Target, sulfur acceptor protein CsdE: MTELNRNAIQAQLKACTSKEATFKELVSLSKQLERLTDAEKIEENKVKGCESAVWLIERQENGVCSFKADSDAKLMRGVLMVILSLANGHSKAELQATDLAAELNEFNLSSYLTSSRTNGILGILQQIQT

Starting nanobody, numbered sequentially along its chain: QLQLQESGPGLVKPSETLSLTCTVSGGSVSYLFDGWGWIRQPPGKGLEWIGHIYAVGLPEYNPSLENRVTISVDTSKNQFSLKLSSVTAADTAVYYCARVLDVVDYYVLVDVRGQGTLVTVSS

Predicted complex (target, then binder):
Amino acid sequence: MTELNRNAIQAQLKACTSKEATFKELVSLSKQLERLTDAEKIEENKVKGCESAVWLIERQENGVCSFKADSDAKLMRGVLMVILSLANGHSKAELQATDLAAELNEFNLSSYLTSSRTNGILGILQQIQT
Amino acid sequence: QLQLQESGPGLVKPSETLSLTCTVSGGSVSYLFDGWGWIRQPPGKGLEWIGHIYAVGLPEYNPSLENRVTISVDTSKNQFSLKLSSVTAADTAVYYCARVLDVVDYYVLVDVRGQGTLVTVSS
């Protein structure tokens, strides 16, 4: 995921002015998520506390984090694209110094989710910052 | 705990409309990101995705059925429904309502489904 692609994801979602536009954009993003292989979808990579299965893999090169994620749920894959756009390309120290939950909240996605799905997302963000 | 229960007639005559309702408890059909759908299993065959819909509308239907199928949501009753028109004996199956996570190449992935209801199309 390039810096240009990350910026485009955020800009397009912020331009949405309705629930329907937001929903359609998340569906579009879900189709762009690079899916994990069966070998990567193992219990060790599974994020705890998510209503549907979510996997998260972290890699670092030269102190810069690069995350990959996947979910069985289509709409959650759209949310994961947004999360990856915020997290990828930063050092762990930068991620720990950033209020990722507040940045994600600027997209107003929490109003569309159950409390259980919202708690799962917070768990994903915590794992990114750990 | 999310639970789904199918209801509707178990016998439908050829050329008529099959009509089923799914009642949702322990959750809400109005949550934007949940897909509410129908799958069926003809005798001795695998599961077939019929279609699903979201609270904002935007139904997705199996192309083989799309000209005969309507799925709708009634948020006031916390229900969603299936209508399948012009039925034949080939539409005899166990019908399940479900929360749909994804559909890939017509393979449906669900995380919660009802117990199923047999609908027989017969004269």

All structures here are computed rather than measured, so read every effect on binding as a prediction.

## Round 1

Does Phe33Tyr improve predicted binding? No, it is about the same. In the binder's CDR1 loop, Phe33 rests against target Leu26, Leu75, Tyr112 and Leu113. Tyrosine keeps these, adds target Phe23 and hydrogen-bonds to the backbone of target Leu109, while binder Tyr31 gains contact with Tyr112 and Leu113. The cost of burying a hydroxyl may offset those gains. The starting design remains the baseline.

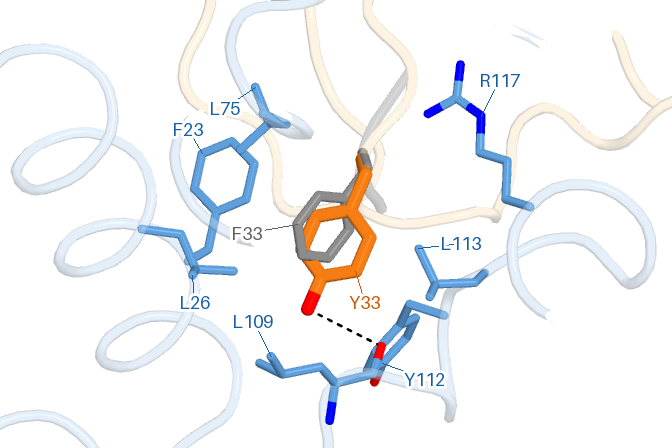
Phe33Tyr, with the old side chain gray, the new one orange, and target residues including Phe23, Leu109 and Tyr112 blue. Dashes in these pictures mark polar contacts in a single prediction; a bond that most other predictions lack is treated as absent in the text.

## Round 2

How would you characterise the outcome of Glu60Tyr + Asp102Trp? Predicted binding is impaired. Binder Glu60 in CDR2 and Asp102 in CDR3 form salt bridges with target Lys74 and Arg77, respectively. Neutral aromatic rings cannot replace that charge pairing, which may be why the variant has no reliable placement.

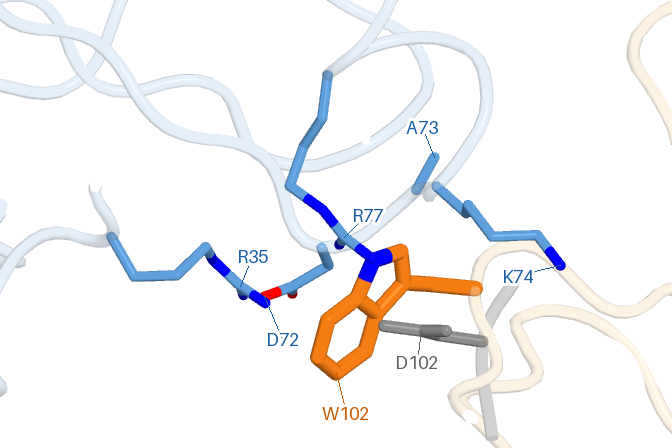
Asp102Trp, overlaid on the baseline pose near target Lys74 and Arg77.

## Round 3

Would you expect Leu58Ile to loosen the modelled hold? No, it is predicted to tighten it. Both side chains at this CDR2 position lie against Phe23 and Lys24 on a target helix. Isoleucine's branching may fit better, though the unchanged contacts do not explain the gain. This variant becomes the baseline.

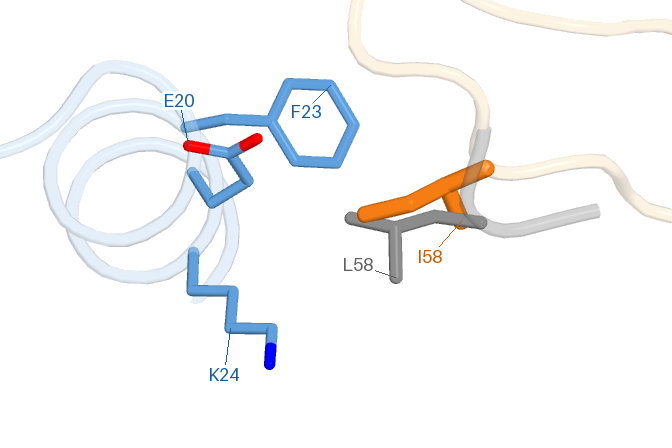
Leu58Ile beside target Glu20, Phe23 and Lys24.

## Round 4

Would Tyr54His + Asp102Thr lose grip in the model? Yes, the predicted grip loosens greatly, and no convincing pose emerges. Tyr54 in CDR2 covers target Phe23 and Leu75, a greasy surface probably less suited to the smaller, more polar histidine. Threonine also removes the charge facing target Arg77, so either mutation could be responsible.

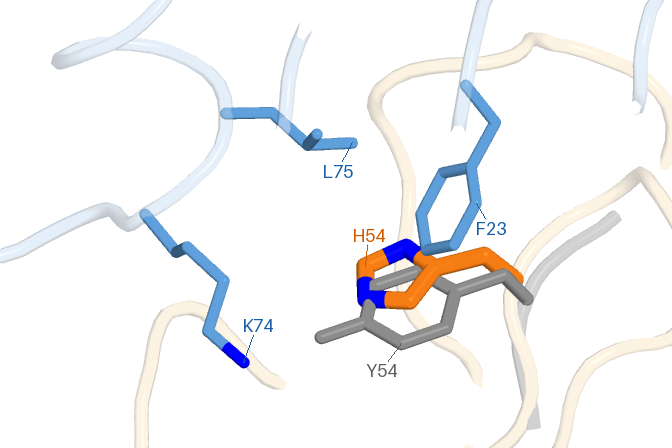
Tyr54His beside target Phe23, Lys74 and Leu75.

## Round 5

In your opinion, does Leu101Ser push predicted affinity up or down? Down, by a long way. Leu101 in CDR3 sits against target loop residues Asp72 and Ala73, and its backbone hydrogen-bonds to that of target Lys74. Serine could in principle keep this bond, yet the placement becomes uncertain, suggesting that side-chain bulk helps seat the loop.

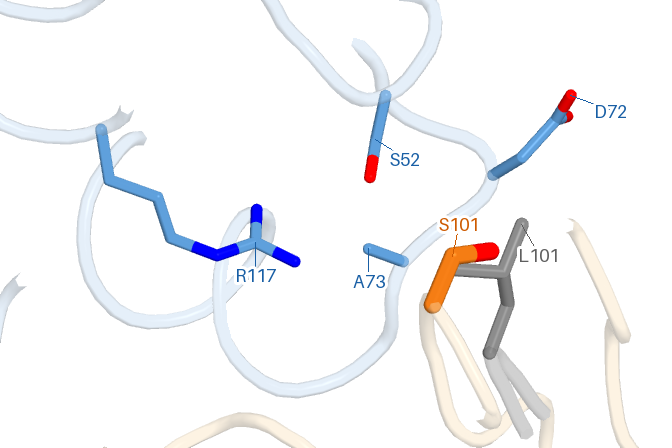
Leu101Ser, overlaid on the baseline pose near target Asp72 and Ala73.

## Round 6

Would Arg99Asp + Leu101Val be predicted to bind less well than the baseline? Yes, far less well. Arg99 in CDR3 forms a salt bridge with target Glu51, although it also lies near the like-charged target Arg117. Aspartate could repel Glu51, and valine shortens the side chain facing target Asp72 and Ala73. Without a dependable pose, both explanations remain inferences.

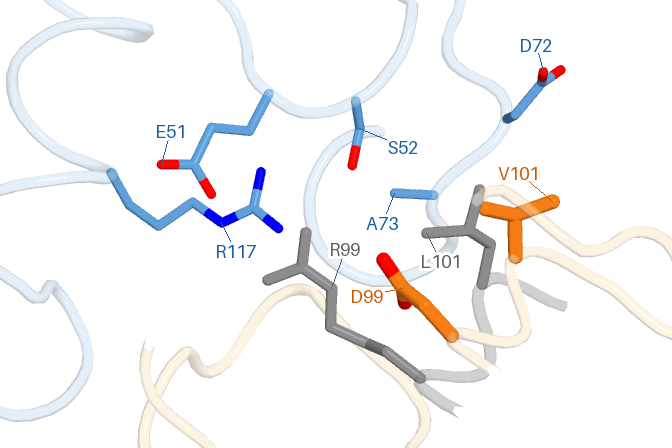
Arg99Asp + Leu101Val near target Glu51, Asp72, Ala73 and Arg117.

## Round 7

Does Arg99Gln + Asp102Phe represent an improvement in computed binding? No, a large regression. Both CDR3 residues lose the charges that pair with target Glu51 and Arg77. The model cannot place the variant with confidence, consistent with those bridges helping to orient the loop.

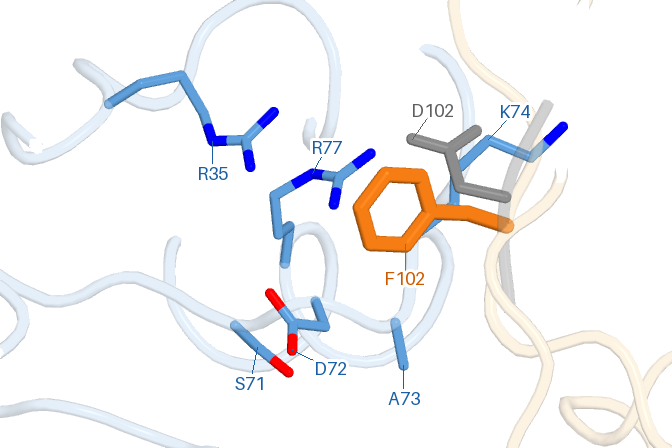
Asp102Phe, overlaid on the baseline pose near target Lys74 and Arg77.

## Round 8

What is the outcome of Arg99Ser + Asp102Asn? Modelled binding is impaired, and the pose is uncertain. Asparagine keeps roughly aspartate's shape opposite target Arg77 but lacks its charge, while serine has neither arginine's reach nor its charge for target Glu51. Polarity alone seems insufficient for this pair.

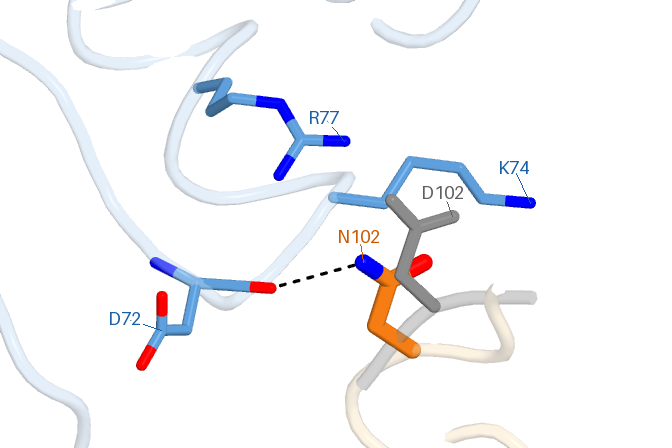
Asp102Asn beside target Asp72, Lys74 and Arg77.

## Round 9

Would you expect Leu32Ile + Leu101Gly to loosen the predicted hold? Yes, severely. In the baseline, Leu32 in CDR1 touches target Phe23 and Tyr112 and shares a backbone hydrogen bond with the latter. Isoleucine might disturb that fit, while glycine removes the side chain lying on target Asp72 and Ala73. No clear pose remains, and the two effects cannot be separated.

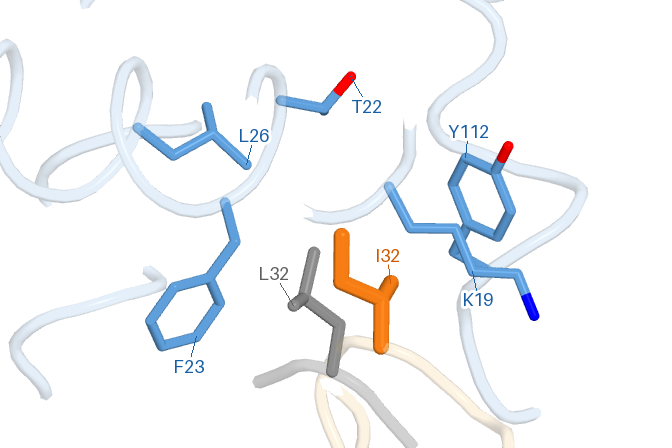
Leu32Ile near target Phe23, Leu26 and Tyr112.

## Round 10

If Tyr54Thr + Leu101Ile were made, would it be expected to lose grip? Yes, the modelled grip loosens sharply, with no settled placement. Threonine lacks the ring that covers target Phe23 and Leu75. Isoleucine stays hydrophobic but branches nearer the backbone, which might fit poorly against target Asp72 and Ala73.

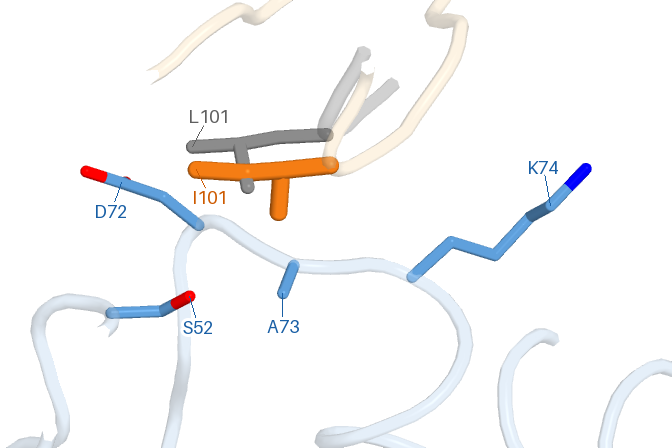
Leu101Ile, overlaid on the baseline pose near target Asp72, Ala73 and Lys74.

## Round 11

Which way does Tyr31Leu + Arg99Tyr push computed affinity? Steeply down. Tyr31 in CDR1 lies along target Tyr112, Leu113 and Thr114, and leucine offers less surface there. Tyrosine at binder position 99 gives up the salt bridge to target Glu51. Either loss may matter, but the new pose is too doubtful to tell.

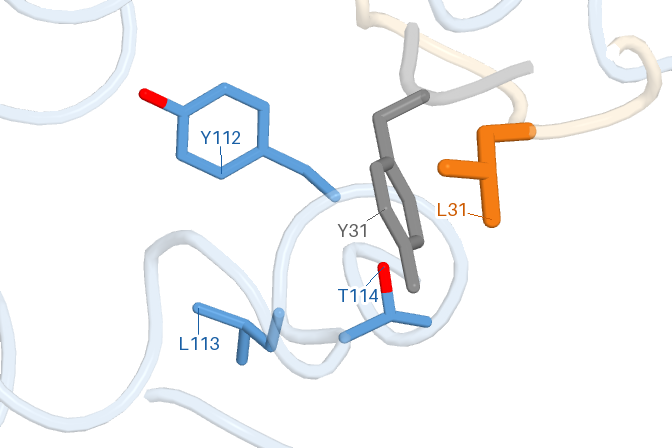
Tyr31Leu beside target Tyr112, Leu113 and Thr114.

## Round 12

Would Tyr31Asn + Leu101Asn bind less well than the baseline in the model? No, it is predicted to bind better, and both mutations carry forward. Asn31 touches only target Thr114, while Asn101 preserves the packing on target Asp72 and Ala73 and the backbone bond to Lys74. Binder Leu32 gains target Ser111, and binder Phe33 trades target Leu26 and Leu113 for Met76.

Asparagine resembles leucine in size and branching, so shape may matter more than greasiness at position 101. Neither mutation can take the credit alone.

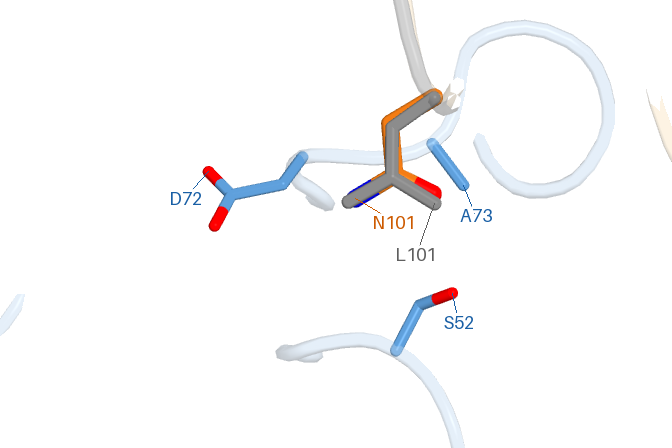
Leu101Asn beside target Ser52, Asp72 and Ala73.

## Round 13

Is Arg99Gly + Asp102Glu an improvement in predicted binding? No, a major regression, with no trustworthy pose. Glycine removes the bridge to target Glu51 and may make CDR3 floppier. Glutamate retains the charge for target Arg77 but adds length, and this pairing cannot show whether it would be tolerated alone.

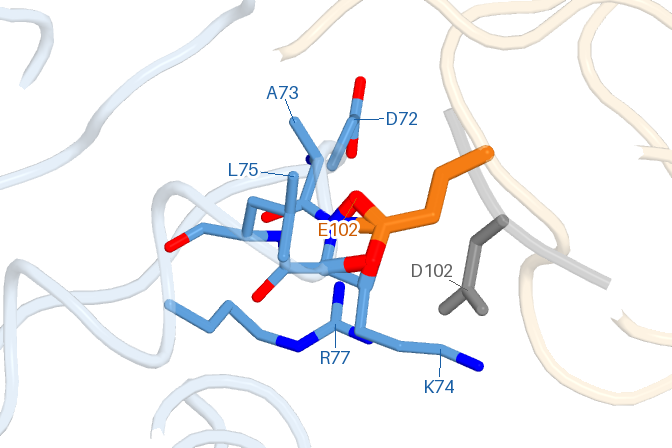
Asp102Glu near target Lys74, Leu75 and Arg77.

## Round 14

How would you describe the effect of Tyr54Asp + Ile58His? Computed binding is badly impaired, and the placement is unresolved. In the baseline, these CDR2 residues flank target Phe23, with Tyr54 also touching target Leu75 and Ile58 reaching target Glu20 and Lys24. An acid and a polar ring probably make a poor cover for this largely hydrophobic patch.

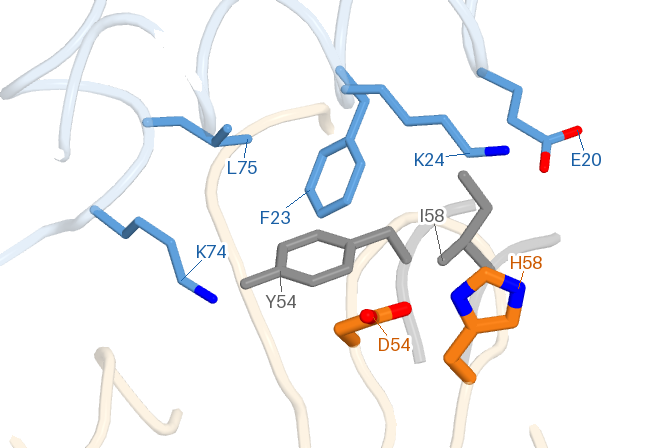
Tyr54Asp + Ile58His near target Glu20, Phe23, Lys24 and Leu75.

## Round 15

Should Glu60Val + Arg99Trp loosen the modelled hold? Yes, it loosens it greatly. The original residues pair with target Lys74 and Glu51, respectively. Hydrophobic replacements would leave both charges without their partners, a plausible reason why no credible pose appears.

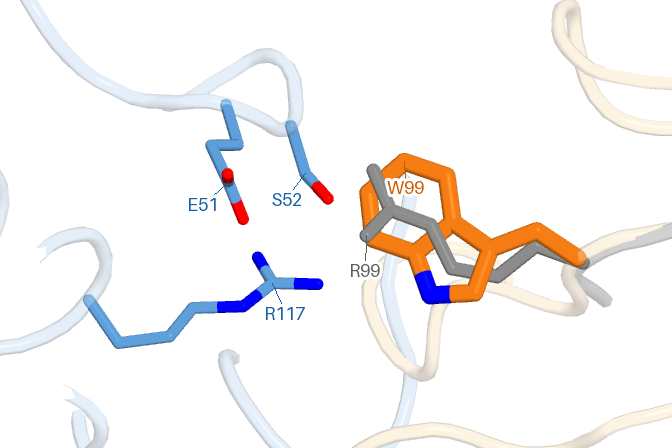
Arg99Trp, overlaid on the baseline pose near target Glu51, Ser52 and Arg117.

## Round 16

Would Ile58Arg cost the binder any predicted grip? Yes, a great deal. Isoleucine nestles against target Glu20, Phe23 and Lys24, whereas arginine makes no lasting contact and the binder shifts position. Despite the nearby glutamate, this site appears to prefer a compact hydrophobic residue to a long, charged one.

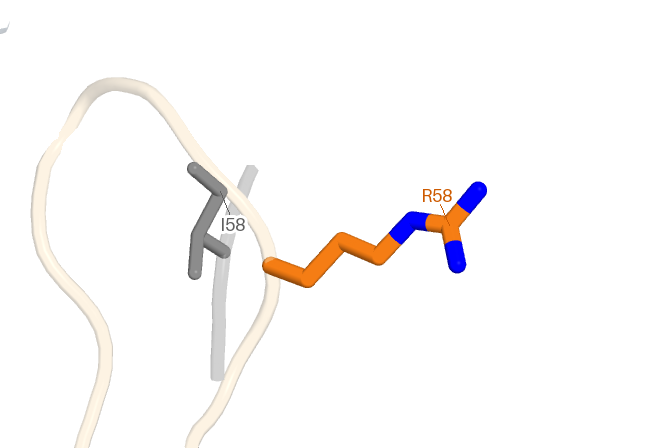
Ile58Arg, with the baseline binder overlaid on the variant's pose and no target residue near enough to draw.

## Round 17

Do you think Arg99Gln moves predicted affinity up or down? Far down. Glutamine removes both the possible repulsion from target Arg117 and the salt bridge with target Glu51, and the binder no longer docks convincingly. Because this mutation comes alone, it is the clearest sign that the bridge outweighs the repulsion.

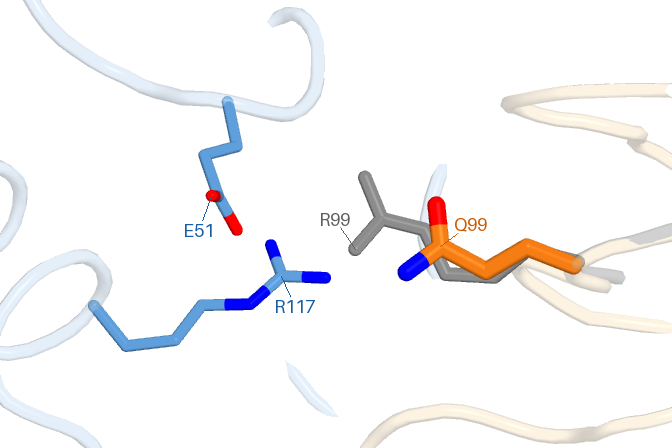
Arg99Gln, overlaid on the baseline pose near target Glu51 and Arg117.

## Round 18

Would Asp34Tyr + Asn101Leu be expected to bind less well than the baseline? No, it is predicted to bind far better, and both mutations are kept. Asp34 in CDR1 forms a salt bridge with target Arg117, whereas tyrosine lies against target loop residues Glu51 and Ser52. Leucine returns to position 101 with the same contacts as asparagine. The ring's packing may be worth more than the lost bridge, but leucine could also contribute.

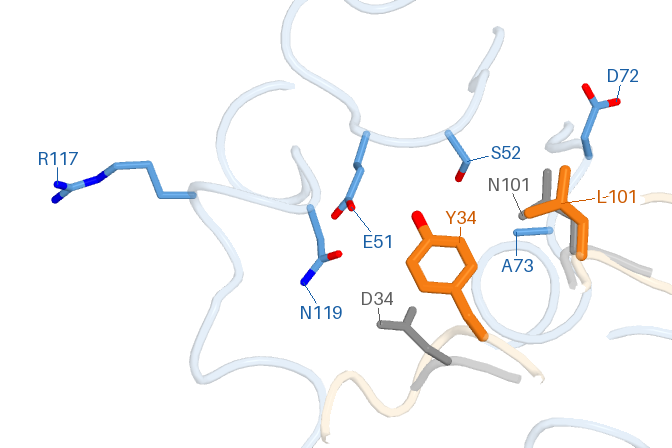
Asp34Tyr + Asn101Leu near target Glu51, Ser52, Asp72, Ala73 and Arg117.

## What CsdE wants from a binder

The best design carries Tyr31Asn + Asp34Tyr + Leu58Ile and is predicted to bind far better than the start, with a confidently modelled interface.

Its sequence is: QLQLQESGPGLVKPSETLSLTCTVSGGSVSNLFYGWGWIRQPPGKGLEWIGHIYAVGIPEYNPSLENRVTISVDTSKNQFSLKLSSVTAADTAVYYCARVLDVVDYYVLVDVRGQGTLVTVSS

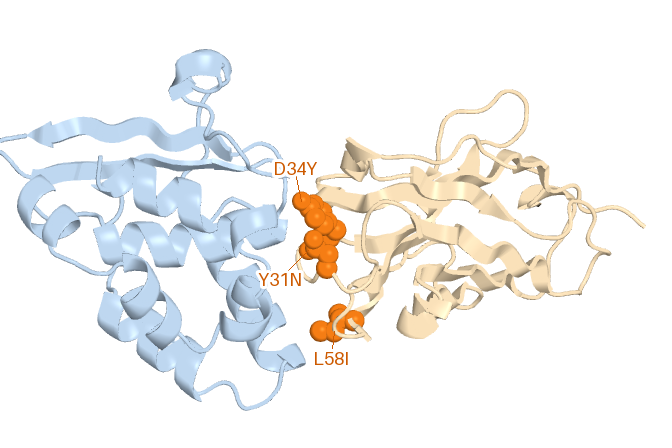
The final complex, with the target pale blue, the binder pale orange and side chains that differ from the start as orange spheres.

The predictions favor hydrophobic cover for the target's helices. Binder Leu32 and Phe33 meet target Tyr112, with Phe33 also reaching Leu75, Met76 and Val79. Binder Tyr54, Val56 and Ile58 surround target Phe23. At position 58, isoleucine is preferred to leucine and strongly preferred to arginine, while a hydroxyl at 33 brings no clear benefit.

They also favor matched charges: binder Arg99 with target Glu51, binder Glu60 with target Lys74, and binder Asp102 with target Arg77. Every variant that disturbs these fares worse, although only Arg99 is tested alone. The bridge from binder Asp34 appears dispensable, since the best design has tyrosine there.

At binder position 101, the models favor leucine, or asparagine alongside Asn31, against target Asp72 and Ala73, with the backbone bonded to target Lys74. They argue against serine there, against neutralising Arg99 and, on the weaker evidence of paired mutations, against replacing Tyr54 with a smaller polar residue.